The target is the bacterial pilus assembly protein PilZ, shown here as the sequence MAEKRNINRYRKRLQLRFGENGPAHMAFTEDISESGLFIRTSRVYPPNTNLEIELLSIEDDELVNMKGVVMWAKAVPSALLRTAKKSGMGVKITNITSGEECYNKLLD
The binder is a 73-residue minibinder, and its starting sequence, the first reference, is SSEEIARLADRWWSLLILIDELAERIEYLQRTGEASDEELERLERILAILMKEYDRLVAILERAWREGEFDEQ

In silico complex, binder last:
Amino acid sequence: MAEKRNINRYRKRLQLRFGENGPAHMAFTEDISESGLFIRTSRVYPPNTNLEIELLSIEDDELVNMKGVVMWAKAVPSALLRTAKKSGMGVKITNITSGEECYNKLLD
Amino acid sequence: SSEEIARLADRWWSLLILIDELAERIEYLQRTGEASDEELERLERILAILMKEYDRLVAILERAWREGEFDEQ
């Protein structure tokens, strides 16, 4: 592992809830990795926003609770540009407060 | 570097806000008829320039996300 650093990202559509003051808003992931996830949502937050996330692991019938920080987002109103663009935000996981083993099983 | 990526993300967010404000202004002027056709065309050209820069920044950030650059030490 001397020179190469890789983050494996997996295209997975997983149900979650997220929010600044509790996981109130429902959405789905587009991809996940060891260190982060991309949330498909029209409810995007500015970079450096702290989020609480509750991810549903259907396989284990368990919730994965985590905290993250918004690293980047994309959101362009379609009325402005003639093209529909997918909205969402890239979130770095800062802490998995419960269900870490379940989350790790999803990384495949 | 992750600091450079973070600065680009902040710049991107600022640009999004500016784009939204300009687009709302153009729509208002179109609806009310308070601006000449020449002024509207000028504002639309400015908006197009901002949108190109926005798209460029998104492409950079999206590539950085896929390549794991947000997780560098």
Every structure and every outcome below is a prediction model's view of the interface, not something measured in a laboratory.

## Design 1: R66P

This swap put a proline near the end of the binder's second helix, and the design came out behind the reference in the prediction. Arg66 had done little at the interface, only grazing the target's Arg9. With Pro66, the model no longer settled on a trustworthy pose, so there were no new contacts to read. Proline is a poor fit inside a helix, and the likely cost was to the shape of the helix rather than to Arg66's own slight contact. The reference was unchanged.

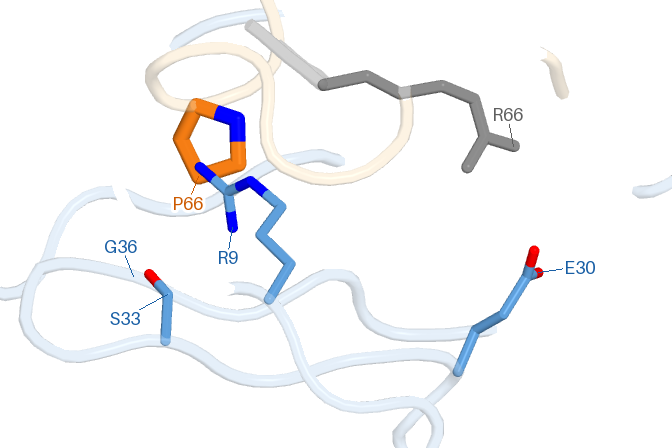
R66P, with the variant laid onto the earlier design's pose: old side chain gray, new one orange, and the target's Arg9, Glu30, Ser33 and Gly36 blue. These views use one predicted model apiece and draw its polar contacts as dashes; only those that persist from model to model count as bonds in the text.

## Design 2: W65F

Trading Trp65 for phenylalanine, next door on helix 2, made a poorer predicted binder. In the reference, Trp65 lay against the target's Arg9, Gly36, Leu37, Phe38, Trp72, Gly90 and Val91. It also hydrogen-bonded to Asp31, and its backbone hydrogen-bonded to Arg9. The Phe65 variant gave no pose reliable enough to compare. Phenylalanine is still aromatic, but it is smaller and has no polar group to offer Asp31, which probably left this pocket poorly served. The reference stood.

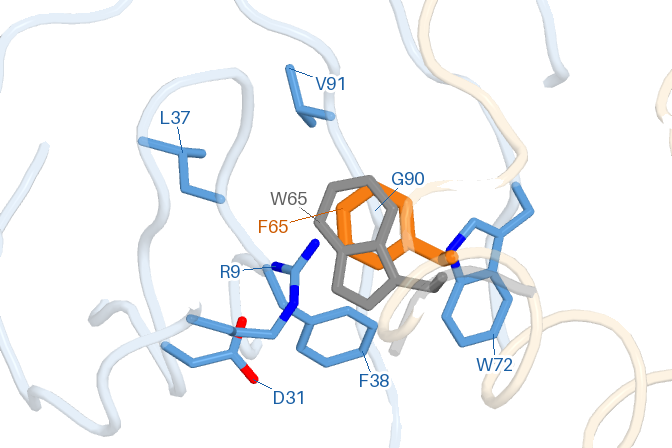
W65F, drawn with the target's Arg9, Asp31, Leu37, Phe38, Trp72, Gly90 and Val91.

## Design 3: A23L

Enlarging Ala23, on helix 1, left computed binding about where it was. Ala23 had rested against the target's Leu80; Leu23 rested against Ala79 instead. Elsewhere, the binder's Ala9 picked up the target's Trp72, and its Trp12 picked up Ala75. One small greasy contact was exchanged for another, which may be why the larger side chain brought so little. The contacts do not show why the gains elsewhere failed to count. The swap was not carried forward.

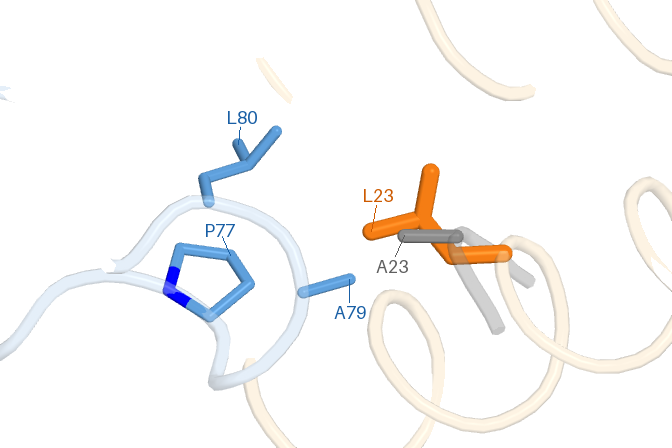
A23L, drawn with the target's Pro77, Ala79 and Leu80.

## Design 4: M51I

Replacing Met51 with isoleucine, on helix 2, sent computed binding up, and this design became the new reference. Met51 had made no lasting contact with the target, whereas Ile51 settled against Leu80. Two binder neighbors also gained: Trp12 reached the target's Ala75, and Tyr54 reached Pro77. The likeliest reading is that a compact, water-avoiding side chain suits the greasy surface around Leu80. Ile51 was present in every design that followed.

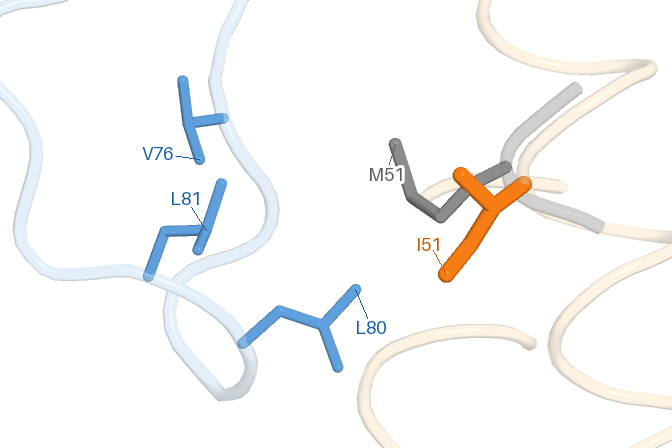
M51I, drawn with the target's Val76, Leu80 and Leu81.

## Design 5: G68K

Putting lysine at Gly68, in the loop after helix 2, is expected to reduce affinity. Gly68 itself had no lasting contact with the target, so no lost contact accounts for the result, and the lysine variant gave no dependable pose to examine. Glycine can adopt backbone shapes that other residues resist, so the loop may need it to make its turn. That remains an inference. The reference, with Ile51, held its place.

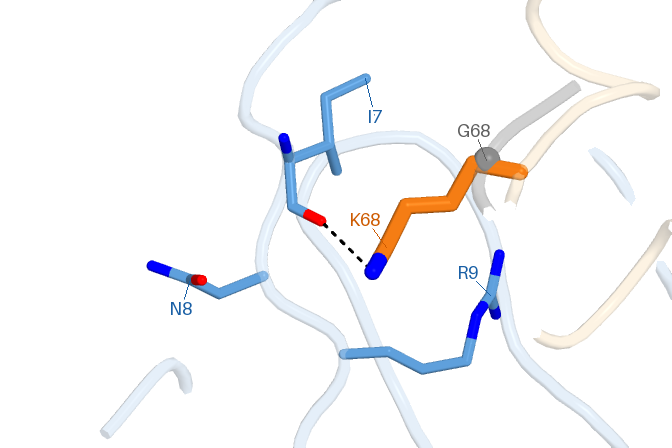
G68K, drawn with the target's Ile7, Asn8 and Arg9.

## Design 6: Y54V

With valine in place of Tyr54, on helix 2, the design was a poorer predicted binder than the reference. The tyrosine side chain had hydrogen-bonded to the backbone of the target's Ala75 while its ring lay against Pro77. Val54 kept neither contact, and the binder's Trp13 also came away from the target's Val44. Valine is small and cannot hydrogen-bond through its side chain, so it could replace neither the polar nor the aromatic part of what tyrosine did. The tyrosine stayed.

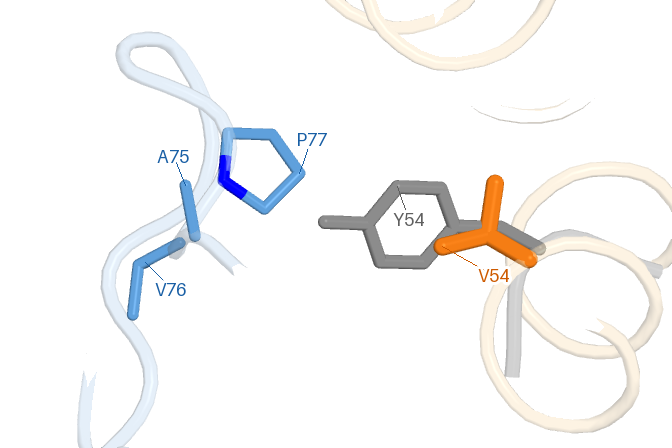
Y54V, drawn with the target's Ala75, Val76 and Pro77.

## Design 7: W65Y

A second swap at Trp65, this time to tyrosine, fell far behind the reference in the prediction. The tryptophan's contacts were those described for W65F: a broad set of target residues, plus hydrogen bonds to Asp31 and Arg9. Again the model found no pose it could stand behind. Tyrosine, unlike phenylalanine, carries a polar group, yet it did not rescue the position. Together the two variants suggest that the full size of tryptophan matters here. Why tyrosine fared so badly cannot be read from the contacts.

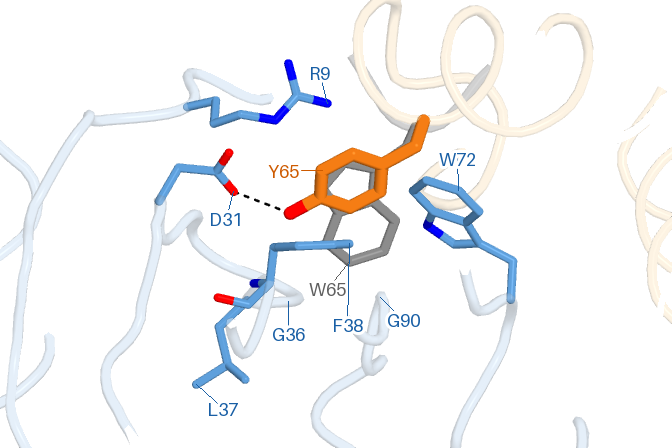
W65Y, drawn with the target's Arg9, Asp31, Gly36, Leu37, Phe38, Trp72 and Gly90.

## Design 8: E62Q

Exchanging Glu62, on helix 2, for glutamine lowered computed binding. Glu62 had lain against the target's Trp72 and formed a salt bridge with Lys74. Gln62 kept its place on Trp72 but lost the salt bridge. The two side chains are nearly the same size and differ chiefly in charge, so the missing negative charge opposite Lys74 is the natural explanation. Glutamic acid remained in the reference.

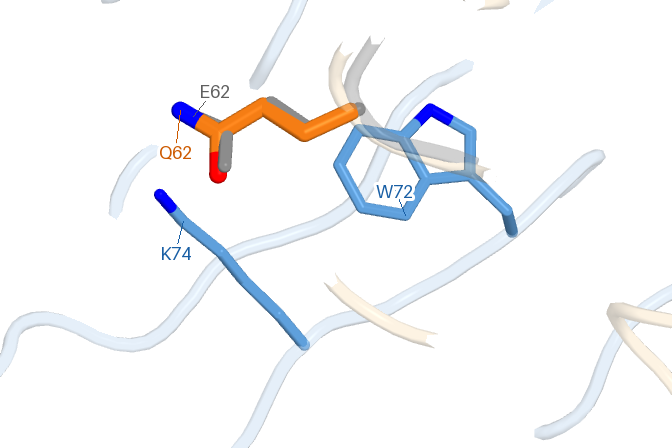
E62Q, drawn with the target's Trp72 and Lys74.

## Design 9: D71Q

Changing Asp71 to glutamine, in the loop near the binder's C-terminal end, also gave a design that came out behind. In the reference, Asp71 touched the target's Ile7, formed a salt bridge with Arg9 and hydrogen-bonded to Ser35. No reliable pose emerged for Gln71. Glutamine is neutral, so it cannot form that salt bridge, and its loss probably contributed. The reference was kept.

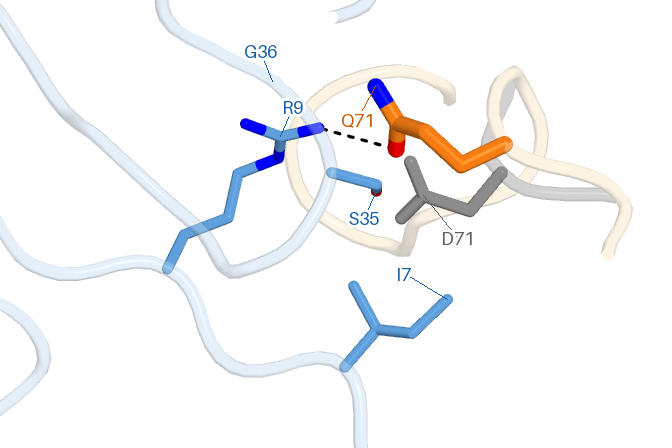
D71Q, drawn with the target's Ile7, Arg9, Ser35 and Gly36.

## Design 10: E72L

Leucine at position 72, one residue further along the same loop, is expected to reduce affinity. The contacts were faint on both sides of the comparison: Glu72 just brushed the target's Ala2, and Leu72 just brushed Glu3 and Arg5. They explain little by themselves. This end of the target carries several positive charges, however, and giving up a negative side chain for a greasy one may have been unfavorable there. The swap was dropped.

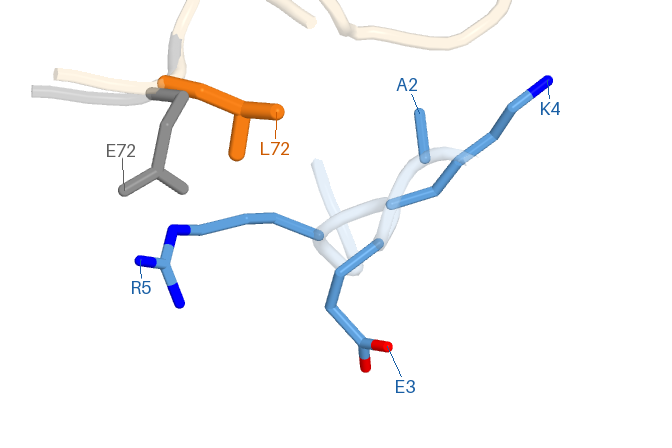
E72L, drawn with the target's Ala2, Glu3, Lys4 and Arg5.

## Design 11: L16A

Trimming Leu16, on helix 1, to alanine produced a poorer predicted binder. Leu16 had rested firmly against the target's Pro77, while Ala16 made only slight contact with Ala75 and Pro77. There were gains nearby, with the binder's Trp13 reaching the target's Ala73 and Ala75, and Asp20 reaching Ser78, but they did not make up the difference. Alanine was probably too small to cover this greasy patch. Leu16 stayed in the reference.

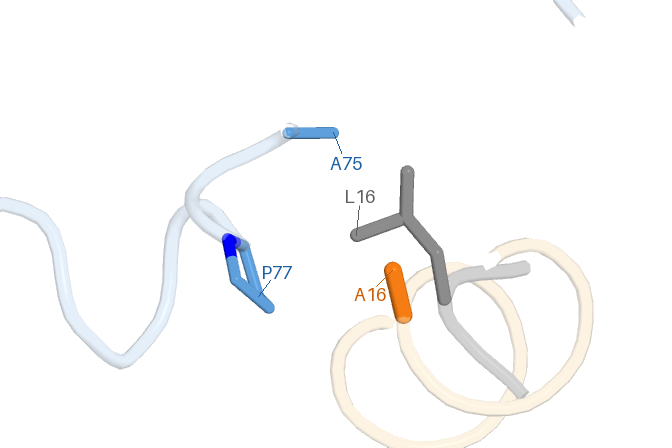
L16A, drawn with the target's Ala75 and Pro77.

## Design 12: Q73L

Swapping the binder's last residue, Gln73, for leucine made no real difference to computed binding. Gln73 had hydrogen-bonded to the target's Lys92. Leu73 still hydrogen-bonded to Lys92, now through its backbone, and its side chain lay against Met71. A polar contact was largely preserved and a greasy one added, yet the prediction barely registered it, perhaps because the chain's end contributes little either way. The reference did not change.

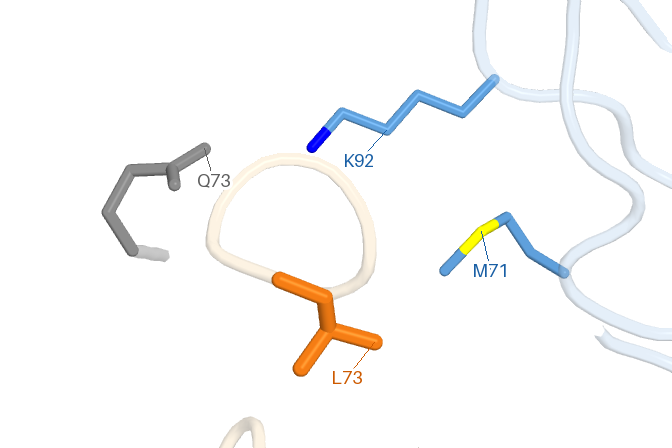
Q73L, with the old binder laid onto the new pose and the target's Met71 and Lys92 drawn.

## Design 13: D10N

Turning Asp10, on helix 1, into asparagine made a better predicted binder, and this design became the reference, now carrying Ile51 and Asn10. The local contacts did not change: both side chains merely skimmed the target's Pro47 and Asn48. The one recorded gain was far along the binder's sequence, where Glu72 came to rest against the target's Lys4. Asparagine removes a negative charge at nearly constant size, but nothing in the contacts shows why that should help.

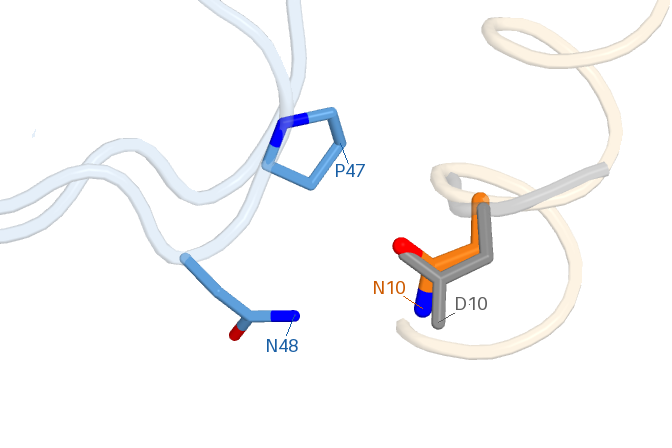
D10N, drawn with the target's Pro47 and Asn48.

## Design 14: A9Q

Glutamine in place of Ala9, on helix 1, pushed computed binding far down. Ala9 had nestled against the target's Trp72. Gln9 lay against Pro47 instead, and its side chain hydrogen-bonded to the backbone of Met71. Binder residues Ala23 and Trp65 gained contacts with the target's Ala79 and Met71. Against that, Trp12 lost Ala75, Asp20 lost its hydrogen bond to the backbone of Ala79, and Trp65 lost the one to Asp31. A longer, polar side chain probably did not fit where a small one had, and the new hydrogen bond did not compensate.

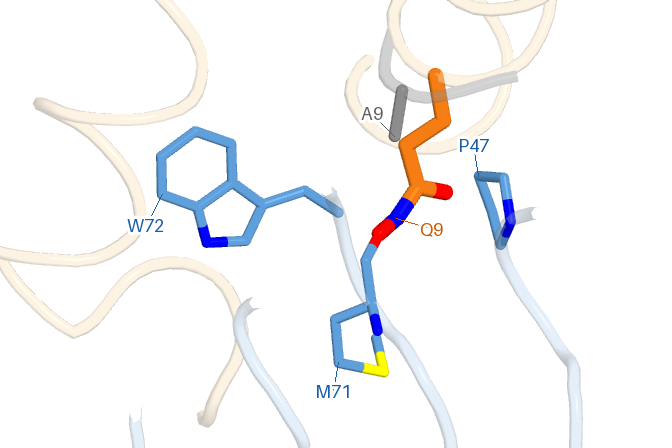
A9Q, drawn with the target's Pro47, Met71 and Trp72.

## Design 15: L16Y

A tyrosine at position 16 put the design far ahead in the prediction, and it took over as the reference, with Ile51 and Asn10 retained. Leu16 had touched only Pro77 of the target. Tyr16 lay against Val44, Ala75, Val76 and Pro77, and the binder's Trp13 gained Ala73. Read alongside L16A, where a smaller side chain did worse, this suggests that the patch rewards size, and that a broad aromatic ring covers it well.

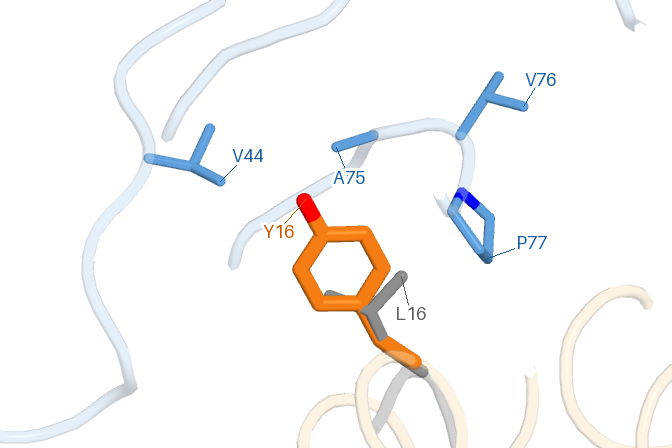
L16Y, drawn with the target's Val44, Ala75, Val76 and Pro77.

## Design 16: D20M

Methionine at position 20, one helical turn further along helix 1, is expected to reduce affinity by a large margin. Asp20 had touched the target's Pro77 and Ser78, and its side chain had hydrogen-bonded to Ser78 and to the backbone of Ser78 and Ala79. Met20 kept only the contact with Pro77. The binder's Trp13 also let go of Ala73, and its Ile19 let go of Leu80. Methionine's side chain cannot replace those hydrogen bonds, which is the probable cause. Aspartic acid stayed.

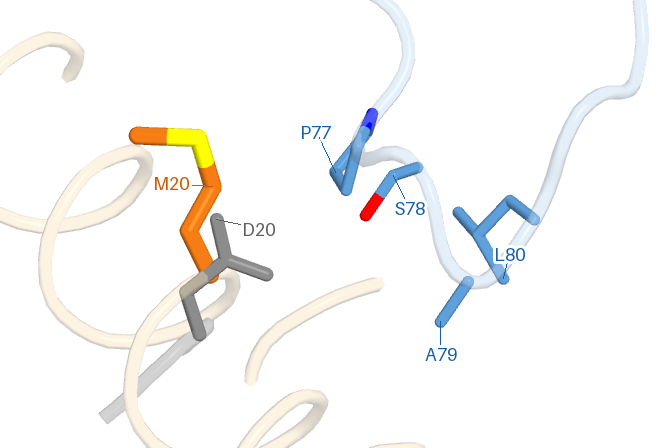
D20M, drawn with the target's Pro77, Ser78, Ala79 and Leu80.

## Design 17: L61M

Methionine for Leu61, on helix 2, left the design behind the reference. Both side chains lay against the target's Trp72, and the only recorded loss was the binder's Trp13 moving off Ala73. The contacts therefore explain little. Methionine is the more flexible of the two, and holding it still against Trp72 may cost more, but that is a tentative reading. The reference was not replaced.

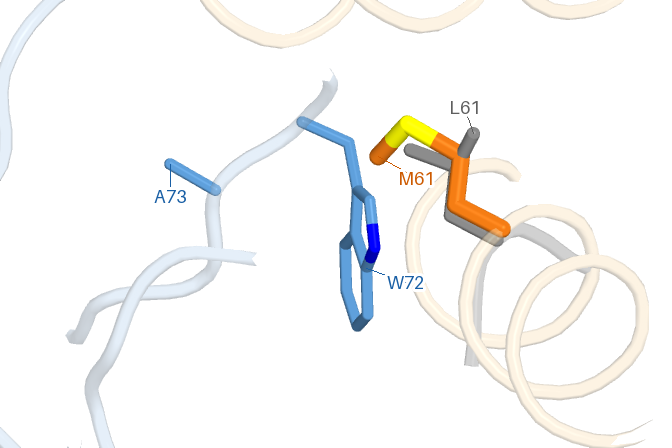
L61M, drawn with the target's Trp72 and Ala73.

## The best design

The best design overall was the one reached with L16Y, which combines M51I, D10N and L16Y. It came out far ahead of the starting design in the prediction, and its full sequence is SSEEIARLANRWWSLYILIDELAERIEYLQRTGEASDEELERLERILAILIKEYDRLVAILERAWREGEFDEQ

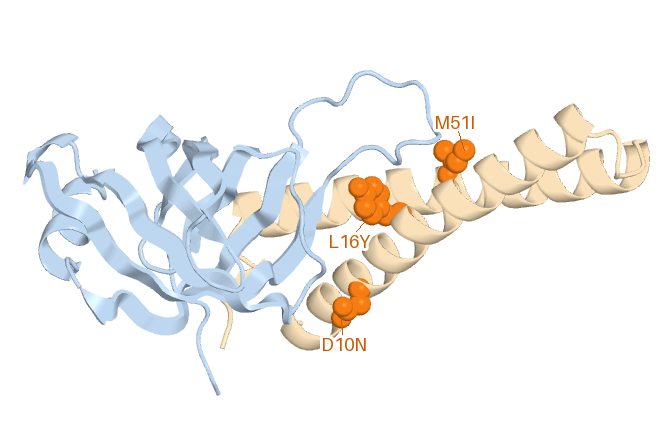
The whole final complex, with the target pale blue, the binder pale orange, and the side chains that differ from the start shown as orange spheres.

## What this target wants from a binder

The predictions favor a binder that covers the target's greasy surface with well-sized side chains and meets its polar and charged groups precisely. Position 65 is the clearest case. It calls for tryptophan, which reaches from Arg9 and Asp31 across to Trp72 and Gly90, and neither smaller aromatic replaced it. Position 16 favors a large aromatic side chain over Val44, Ala75, Val76 and Pro77: tyrosine beat leucine, and leucine beat alanine. Position 54 also favors tyrosine over valine, for its ring on Pro77 and its hydrogen bond to the backbone of Ala75.

Size is not welcome everywhere. Position 9 favors small alanine beside Trp72 over glutamine. Isoleucine at 51, against Leu80, was predicted better than methionine, and leucine at 61, against Trp72, was also preferred to methionine, though for less obvious reasons.

Acidic side chains matter where the target offers partners: Asp20 for Ser78 and Ala79, Glu62 for Lys74, and Asp71 for Arg9 and Ser35. Glu72 was preferred to leucine, and in the final model it forms a salt bridge with Lys4. A negative charge is not helpful by default, since asparagine was favored over aspartic acid at position 10, for reasons the contacts leave open.

Proline at 66 and lysine at 68 are best avoided, probably because of the backbone there. Positions 23 and 73 tolerated leucine without clear benefit, so they look like poor places to seek large gains with added grease.